# Designing a nanobody against a rubredoxin-like protein

A proline sits in a Cys-Pro-Lys-Cys loop of a bacterial rubredoxin-like protein, offering a rigid, nonpolar ring to an approaching binder. This protein was our target, and the starting binder was a 118-residue nanobody.

Target sequence: MTLYPVVLMGISLIQYGEDIMATTGEKPGKGAYYCEKCGQRVDLDDHTDTLPPCPKCAHTKYKKG

Starting nanobody: QVQLVESGGGLVRPGGSLRLSCAASGSISIFSSMGWYRQAPGKQRELVARIYRYGYTNYADSVKGRFTISRDNAKNAVYLQMNSLKPEDTAVYYCNARDLDYPYEEYWGQGTQVTVSS

Predicted complex (target, then binder):
């Protein structure tokens, strides 16, 4: 969960995530991740592994399973 | 059944280079990813490098800047160029392939020994 206030033109905005969200290039930890667009599962092996673009549809955003 | 065969391992002095090859018995273009793992005696197998279907690559922190993974779909092969080798890189290196339905479709080679020693 990433709850950072985002200040835009003097207005504070809070971004909400439902579950852990992760994107291509991040190292979100070992586990299964599911493409937000098509549902394709990608598994990361350890903490140094990064999320690729979805191997099925190339979308870059994932939910953690 | 896909078969993966590694080659290119051997004995090299510290600071030297080796290029590992992994030949597949079928088309590699259908895999979601291919990668190299290594296992030293008494240690758990660890990911070294992985290349994904669209060319995205990932490396273990310990090898970044020294190792380069690449693939050639026409030759059905994946390569690991290993430069600036260190004694701690000594291990058996295994080629791996994953399909889109991993963990149900995963393939391993038999391994190739890399020894870095004075």
């Amino acid at each position: 969960m990433t709850l950072y206030p985002v200040v835009l033109m003097g207005i504070s905005l809070i971004q909400y995530g439902e579950d852990i969200m992760a994107t291509t290039g991040e190292k979100p930890g070992k586990g299964a991740y599911y493409c937000e667009k098509c549902g394709q599962r990608v598994d990361l092996d350890d903490h140094t592994d990064t999320l690729p673009p979805c191997p099925k549809c190339a979308h870059t955003k994932y939910k953690k399973g | 059944q896909v078969q993966l065969v590694e080659s290119g391992g051997g004995l090299v002095r510290p600071g030297g280079s080796l290029r590992l090859s992994c030949a597949a018995s079928g088309s590699i273009s259908i895999f979601s990813s291919m990668g190299w793992y290594r296992q030293a005696p008494g240690k758990q197998r660890e990911l070294v490098a992985r290349i994904y279907r669209y060319g995205y690559t990932n490396y273990a922190d310990s090898v970044k800047g020294r190792f380069t993974i690449s693939r050639d779909n026409a030759k059905n092969a994946v390569y690991l160029q290993m430069n600036s080798l260190k004694p701690e890189d000594t291990a058996v290196y295994y080629c791996n392939a994953r399909d889109l339905d991993y963990p149900y479709e995963e393939y391993w080679g038999q391994g190739t020994q890399v020894t870095v020693s004075s």

Nothing was measured in the lab: all structures were computed, and every outcome was a prediction drawn from the modelled interface. Numbering runs sequentially along each chain and follows no antibody scheme.

The site comprised a target strand, Gln40 to Leu44, and the loop residues beyond it, out to Ala58. Initially, the binder's CDR3 lay along the strand, while CDR1 and CDR2 met the loop around target Pro55. Each mutant was made from the best design so far and compared with it.

## Y52W

Once Y52W was in the sequence, predicted affinity was higher. In CDR2, the binder's Tyr52 had rested against target Pro52. Tryptophan kept that contact and also reached target Val42, while binder Arg50 gained a salt bridge to target Asp45. The larger ring probably covered more nonpolar surface, spanning strand and loop. The mutation was carried forward.

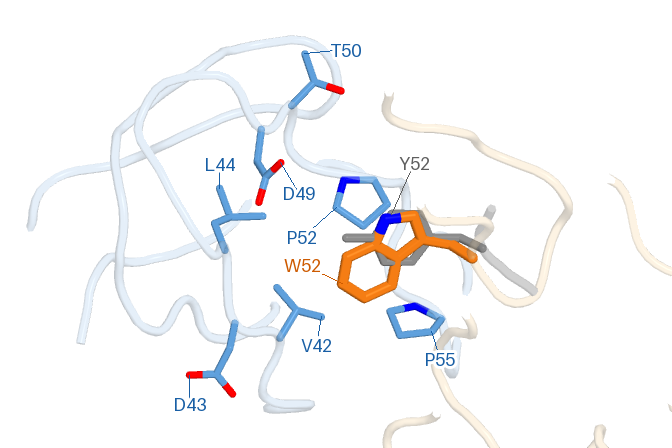
Y52W near target Val42, Pro52 and Pro55, with the old side chain in gray, the new one in orange and target residues in blue. In every panel, a dashed line is a polar contact in that particular model; the text follows the consensus of the predictions, so the two can differ.

## R53V

Predicted binding by the R53V mutant trailed far behind that of the best design so far. Arg53, in the binder's CDR2, had lain against target Pro55 and hydrogen-bonded to its backbone. With valine, the model could not place the binder reliably, so no new contacts could be read. A short side chain with no hydrogen-bond donor presumably could not do arginine's two jobs.

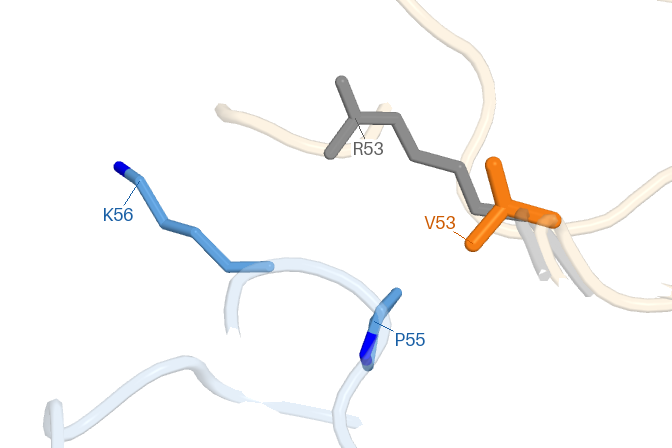
R53V with target Pro55 and Lys56.

## R98K

The R98K mutant showed a loss in predicted affinity. The binder's Arg98, in CDR3, had formed a salt bridge with target Asp45 and a hydrogen bond to the backbone of target Asp43. Lysine preserved only the salt bridge, and binder Glu106 now sat near the like-charged Asp45. Arginine's broad guanidinium group seemed better able to serve two partners than lysine's single amino group, so arginine stayed.

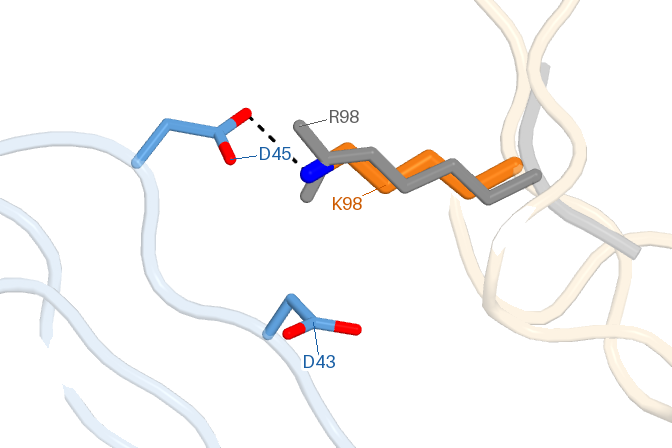
R98K with target Asp43 and Asp45.

## Y104L

Y104L in the binder was predicted to strengthen binding to the target. Tyr104, in CDR3, had made no consistent contact, whereas leucine settled against target Arg41. Although arginine ends in a charge, its stem is hydrocarbon, and a compact aliphatic neighbour may have fitted it well. Leu104 joined Trp52 in the best design so far.

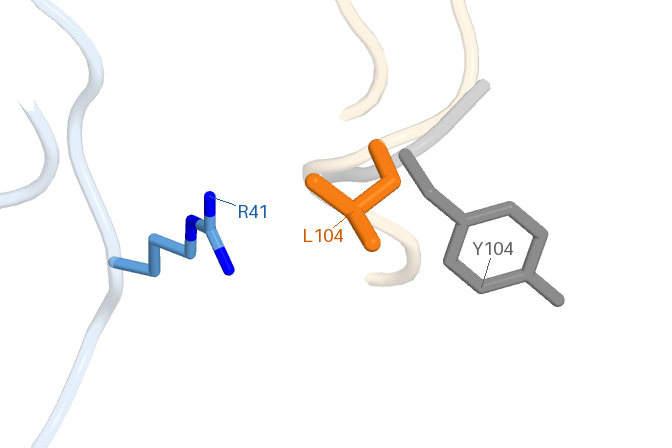
Y104L with target Arg41.

## L100R

With L100R in place, expected affinity was much lower. Leu100, in the binder's CDR3, had nestled against target Pro55 and Lys56 while its backbone hydrogen-bonded to target Gln40. Arginine retained the backbone bond but lost both packing contacts. That lost packing was the likely cost, perhaps compounded by placing a positive charge near Lys56.

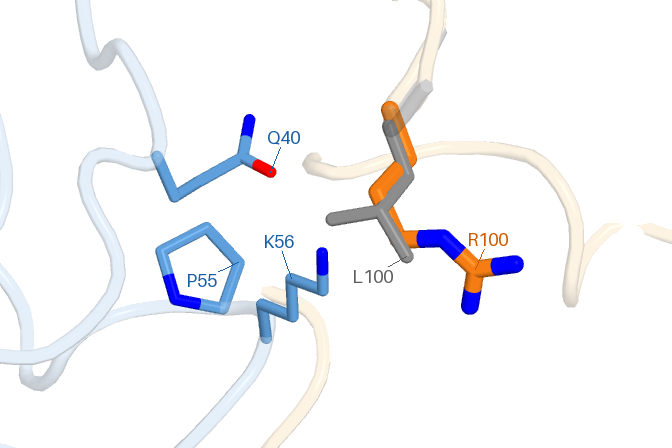
L100R with target Gln40, Pro55 and Lys56.

## R98K with Leu104 present

In this newer background, predicted binding by the R98K mutant again fell short of the best design so far. Lysine kept the salt bridge to target Asp45 and lost the backbone bond to target Asp43, and binder Glu106 again approached Asp45. In CDR2, binder Asn58 gained packing against target Thr50, but binder Tyr56 lost its hydrogen bond to Thr50 and its contact with target Leu51. The repeated result suggested that charge alone was insufficient at position 98.

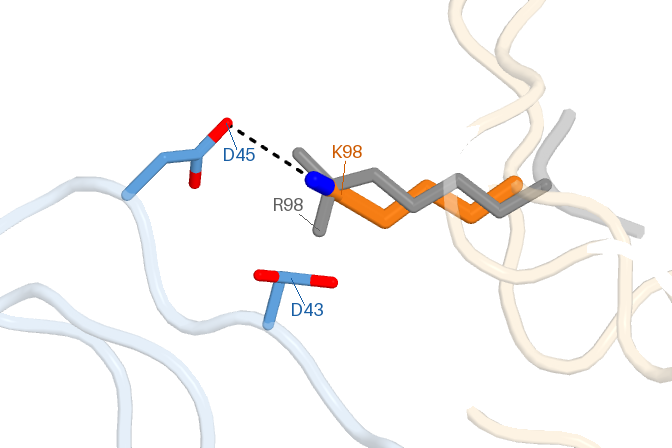
R98K with target Asp43 and Asp45.

## Y54L

The Y54L mutant was roughly level in predicted affinity. The binder's Tyr54, in CDR2, had touched target Pro55, Lys56 and Ala58 and hydrogen-bonded to the Lys56 backbone. Leucine held on to Pro55 and Ala58 only. Binder Tyr56 also lost its Thr50 hydrogen bond and Leu51 contact on the target, while binder Arg50 paired with target Asp49 and binder Leu100 packed against target Gln40. These changes may have offset each other, and without a clear gain, tyrosine was kept.

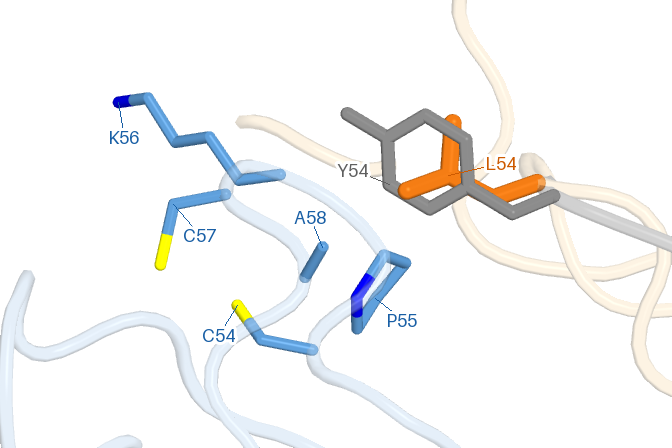
Y54L with the target loop from Cys54 to Ala58.

## R98V

R98V in the binder was predicted to weaken binding sharply, and no reliable arrangement of the complex emerged. Valine could offer neither arginine's salt bridge to target Asp45 nor its side-chain hydrogen bond to the target Asp43 backbone. The order of arginine, then lysine, then valine suggested that both charge and hydrogen-bonding reach mattered.

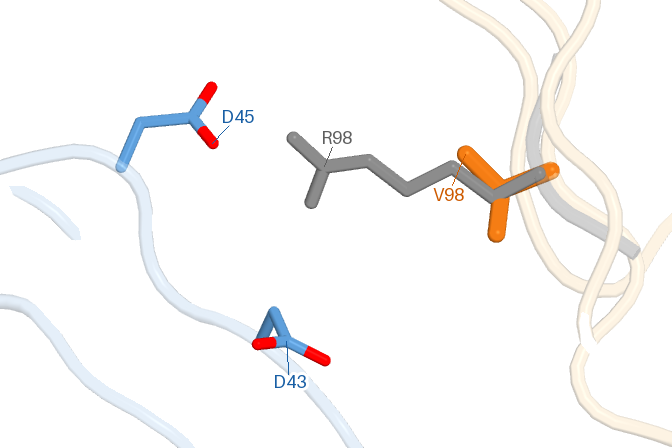
R98V laid onto the earlier design's pose, with target Asp43 and Asp45.

## L104E

Once L104E was introduced, computed affinity was far lower. One might have expected glutamate to pair with target Arg41, but it made no lasting contact, and leucine's packing was gone. The carboxylate may have preferred water. Elsewhere the contacts shifted much as in Y54L, with binder Asn58 also packing against target Thr50. Since those shifts had largely appeared in a neutral mutant too, position 104 itself seemed the likelier cause.

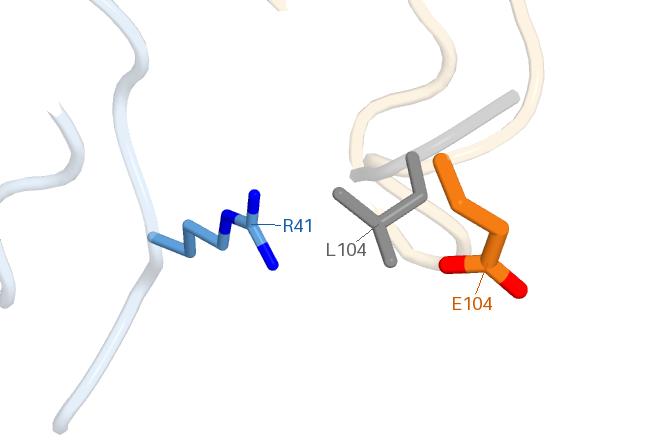
L104E with target Arg41.

## L100S

Predicted binding by the L100S mutant lagged far behind that of the best design so far. Like arginine, serine preserved the backbone hydrogen bond to target Gln40 and gave up the packing against target Pro55 and Lys56. Because a small, neutral residue also fared badly, the missing nonpolar contact explained both mutants better than charge repulsion did.

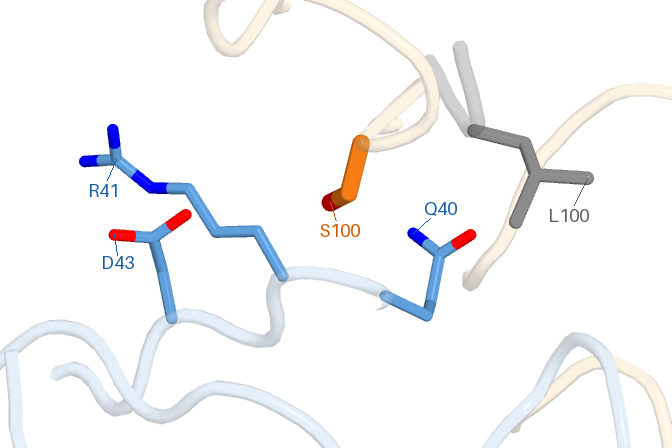
L100S with target Gln40, Arg41 and Asp43, the old binder laid onto the new pose.

## Y56H

The Y56H mutant showed a gain in predicted affinity. In CDR2, the binder's Tyr56 had packed against target Thr24 and the stretch from Thr50 to Pro53, hydrogen-bonding to Thr50. Histidine gave up the packing against Thr24 and Thr50, but kept the rest and added a hydrogen bond to the Thr50 backbone. Its smaller ring, with two nitrogens, plausibly matched the loop's polar groups better.

Meanwhile, binder Leu47 and Asn58 came to rest against target Asp45 and Asp49, respectively, and binder Tyr54 stopped packing against target Lys56. His56 was carried forward with Trp52 and Leu104.

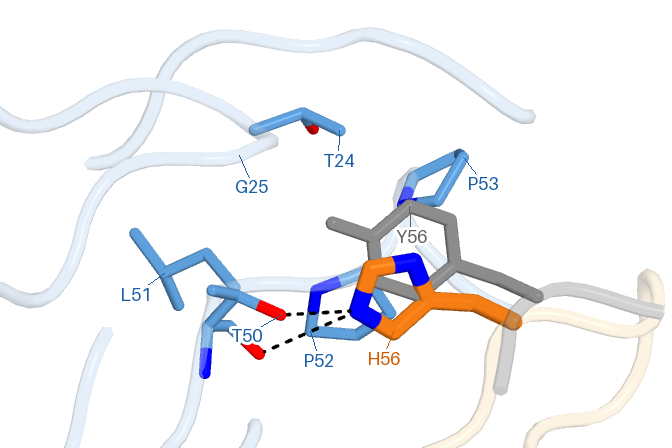
Y56H with target Thr24 and Thr50 to Pro53.

## R53H

R53H in the binder was predicted to weaken binding to the target. Histidine still lay against target Pro55 but lacked arginine's hydrogen bond to its backbone. The loss was milder than with valine, consistent with histidine doing one of arginine's two jobs.

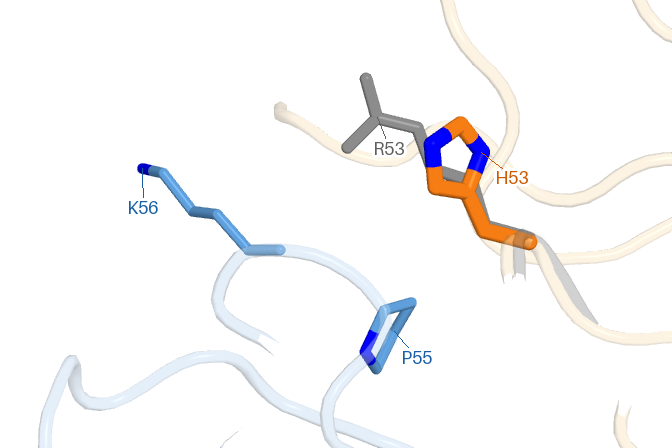
R53H with target Pro55 and Lys56.

## L104Y

With L104Y restoring the original residue, expected affinity was lower. This time tyrosine both packed against target Arg41 and hydrogen-bonded to it, where leucine had only packed. The contacts therefore did not explain the result, although it agreed with the earlier preference for leucine.

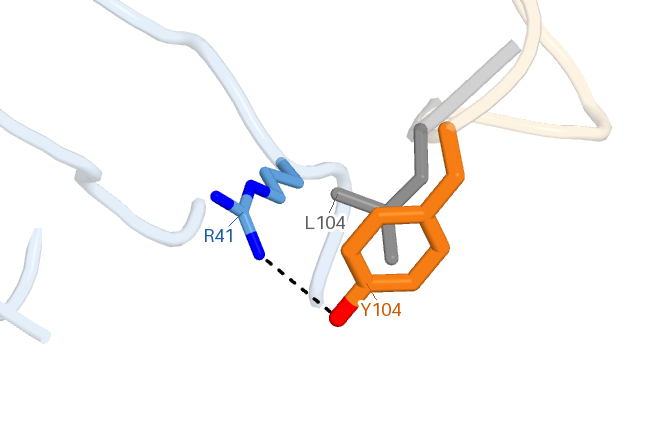
L104Y with target Arg41.

## S32L

Predicted binding by the S32L mutant fell far below that of the best design so far. At this CDR1 position, serine and leucine both touched target Pro55. However, binder Leu47 lost contact with target Asp45, and binder Arg98 lost its bond to the target Asp43 backbone, although binder Arg50 gained a salt bridge to target Asp49. The extra bulk may have nudged the binder out of its seat.

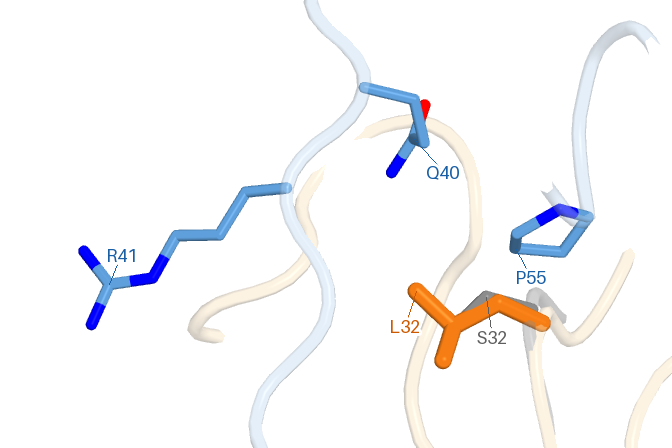
S32L with target Gln40, Arg41 and Pro55.

## R50H

The R50H mutant showed a large loss in predicted affinity. Arg50, in the binder's CDR2, had formed a salt bridge with target Asp45. With histidine, the model found no dependable binding position. Being shorter and mostly uncharged at neutral pH, histidine probably could not replace that ion pair.

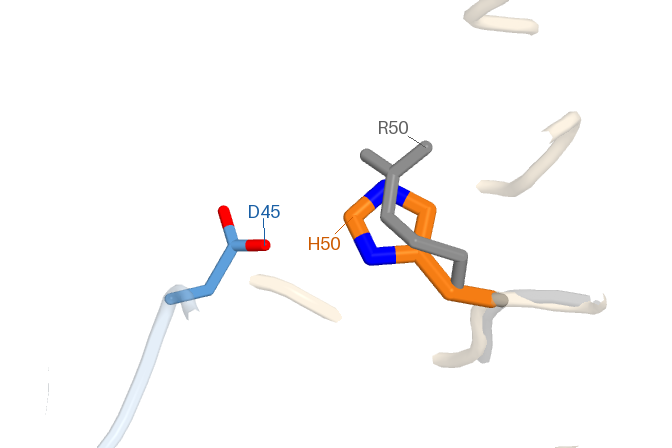
R50H laid onto the earlier design's pose, with target Asp45.

## R50Y

R50Y in the binder was predicted to weaken binding greatly, again leaving the placement uncertain. Tyrosine had length and a hydrogen-bond donor, but no positive charge to offer target Asp45. Together, the two replacements pointed to a need for charge, though poor fit of a ring could not be excluded.

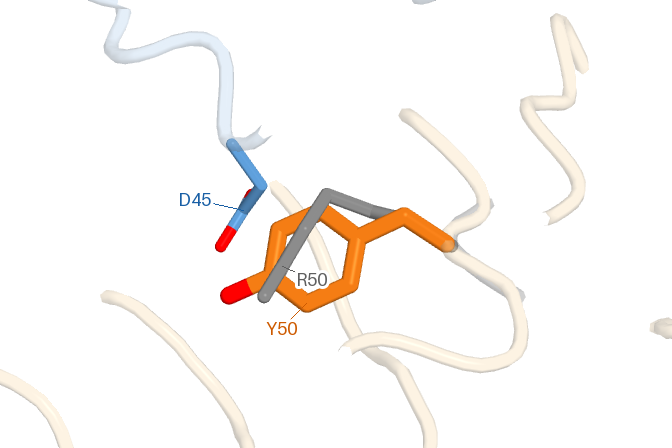
R50Y laid onto the earlier design's pose, with target Asp45.

## The final design

The best design overall combined Y52W, Y104L and Y56H. It was predicted to bind far better than the starting nanobody, and its interface was modelled with confidence.

Final nanobody: QVQLVESGGGLVRPGGSLRLSCAASGSISIFSSMGWYRQAPGKQRELVARIWRYGHTNYADSVKGRFTISRDNAKNAVYLQMNSLKPEDTAVYYCNARDLDYPLEEYWGQGTQVTVSS

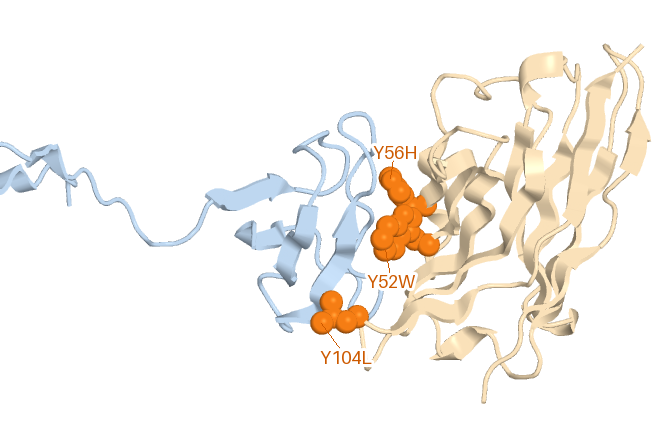
The whole final complex, with the target in pale blue, the binder in pale orange and side chains that differ from the start as orange spheres.

## What this target wants from a binder

Around target Asp45, the predictions favored arginine at binder positions 50 and 98, the latter also reaching the target Asp43 backbone. Around target Pro55, they favored a small serine at binder position 32, a nonpolar leucine at 100 and an arginine at 53 that could both pack and hydrogen-bond. Binder position 54 accepted either tyrosine or leucine.

The predicted gains came from a large aromatic ring at binder position 52, spanning target Val42 and Pro52, a histidine at 56, hydrogen-bonding to target Thr50, and a leucine at 104, lying against target Arg41.

The predictions argued against replacing any of the three arginines, even with lysine at 98, and against added bulk at 32, polar side chains at 100, and glutamate or tyrosine at 104.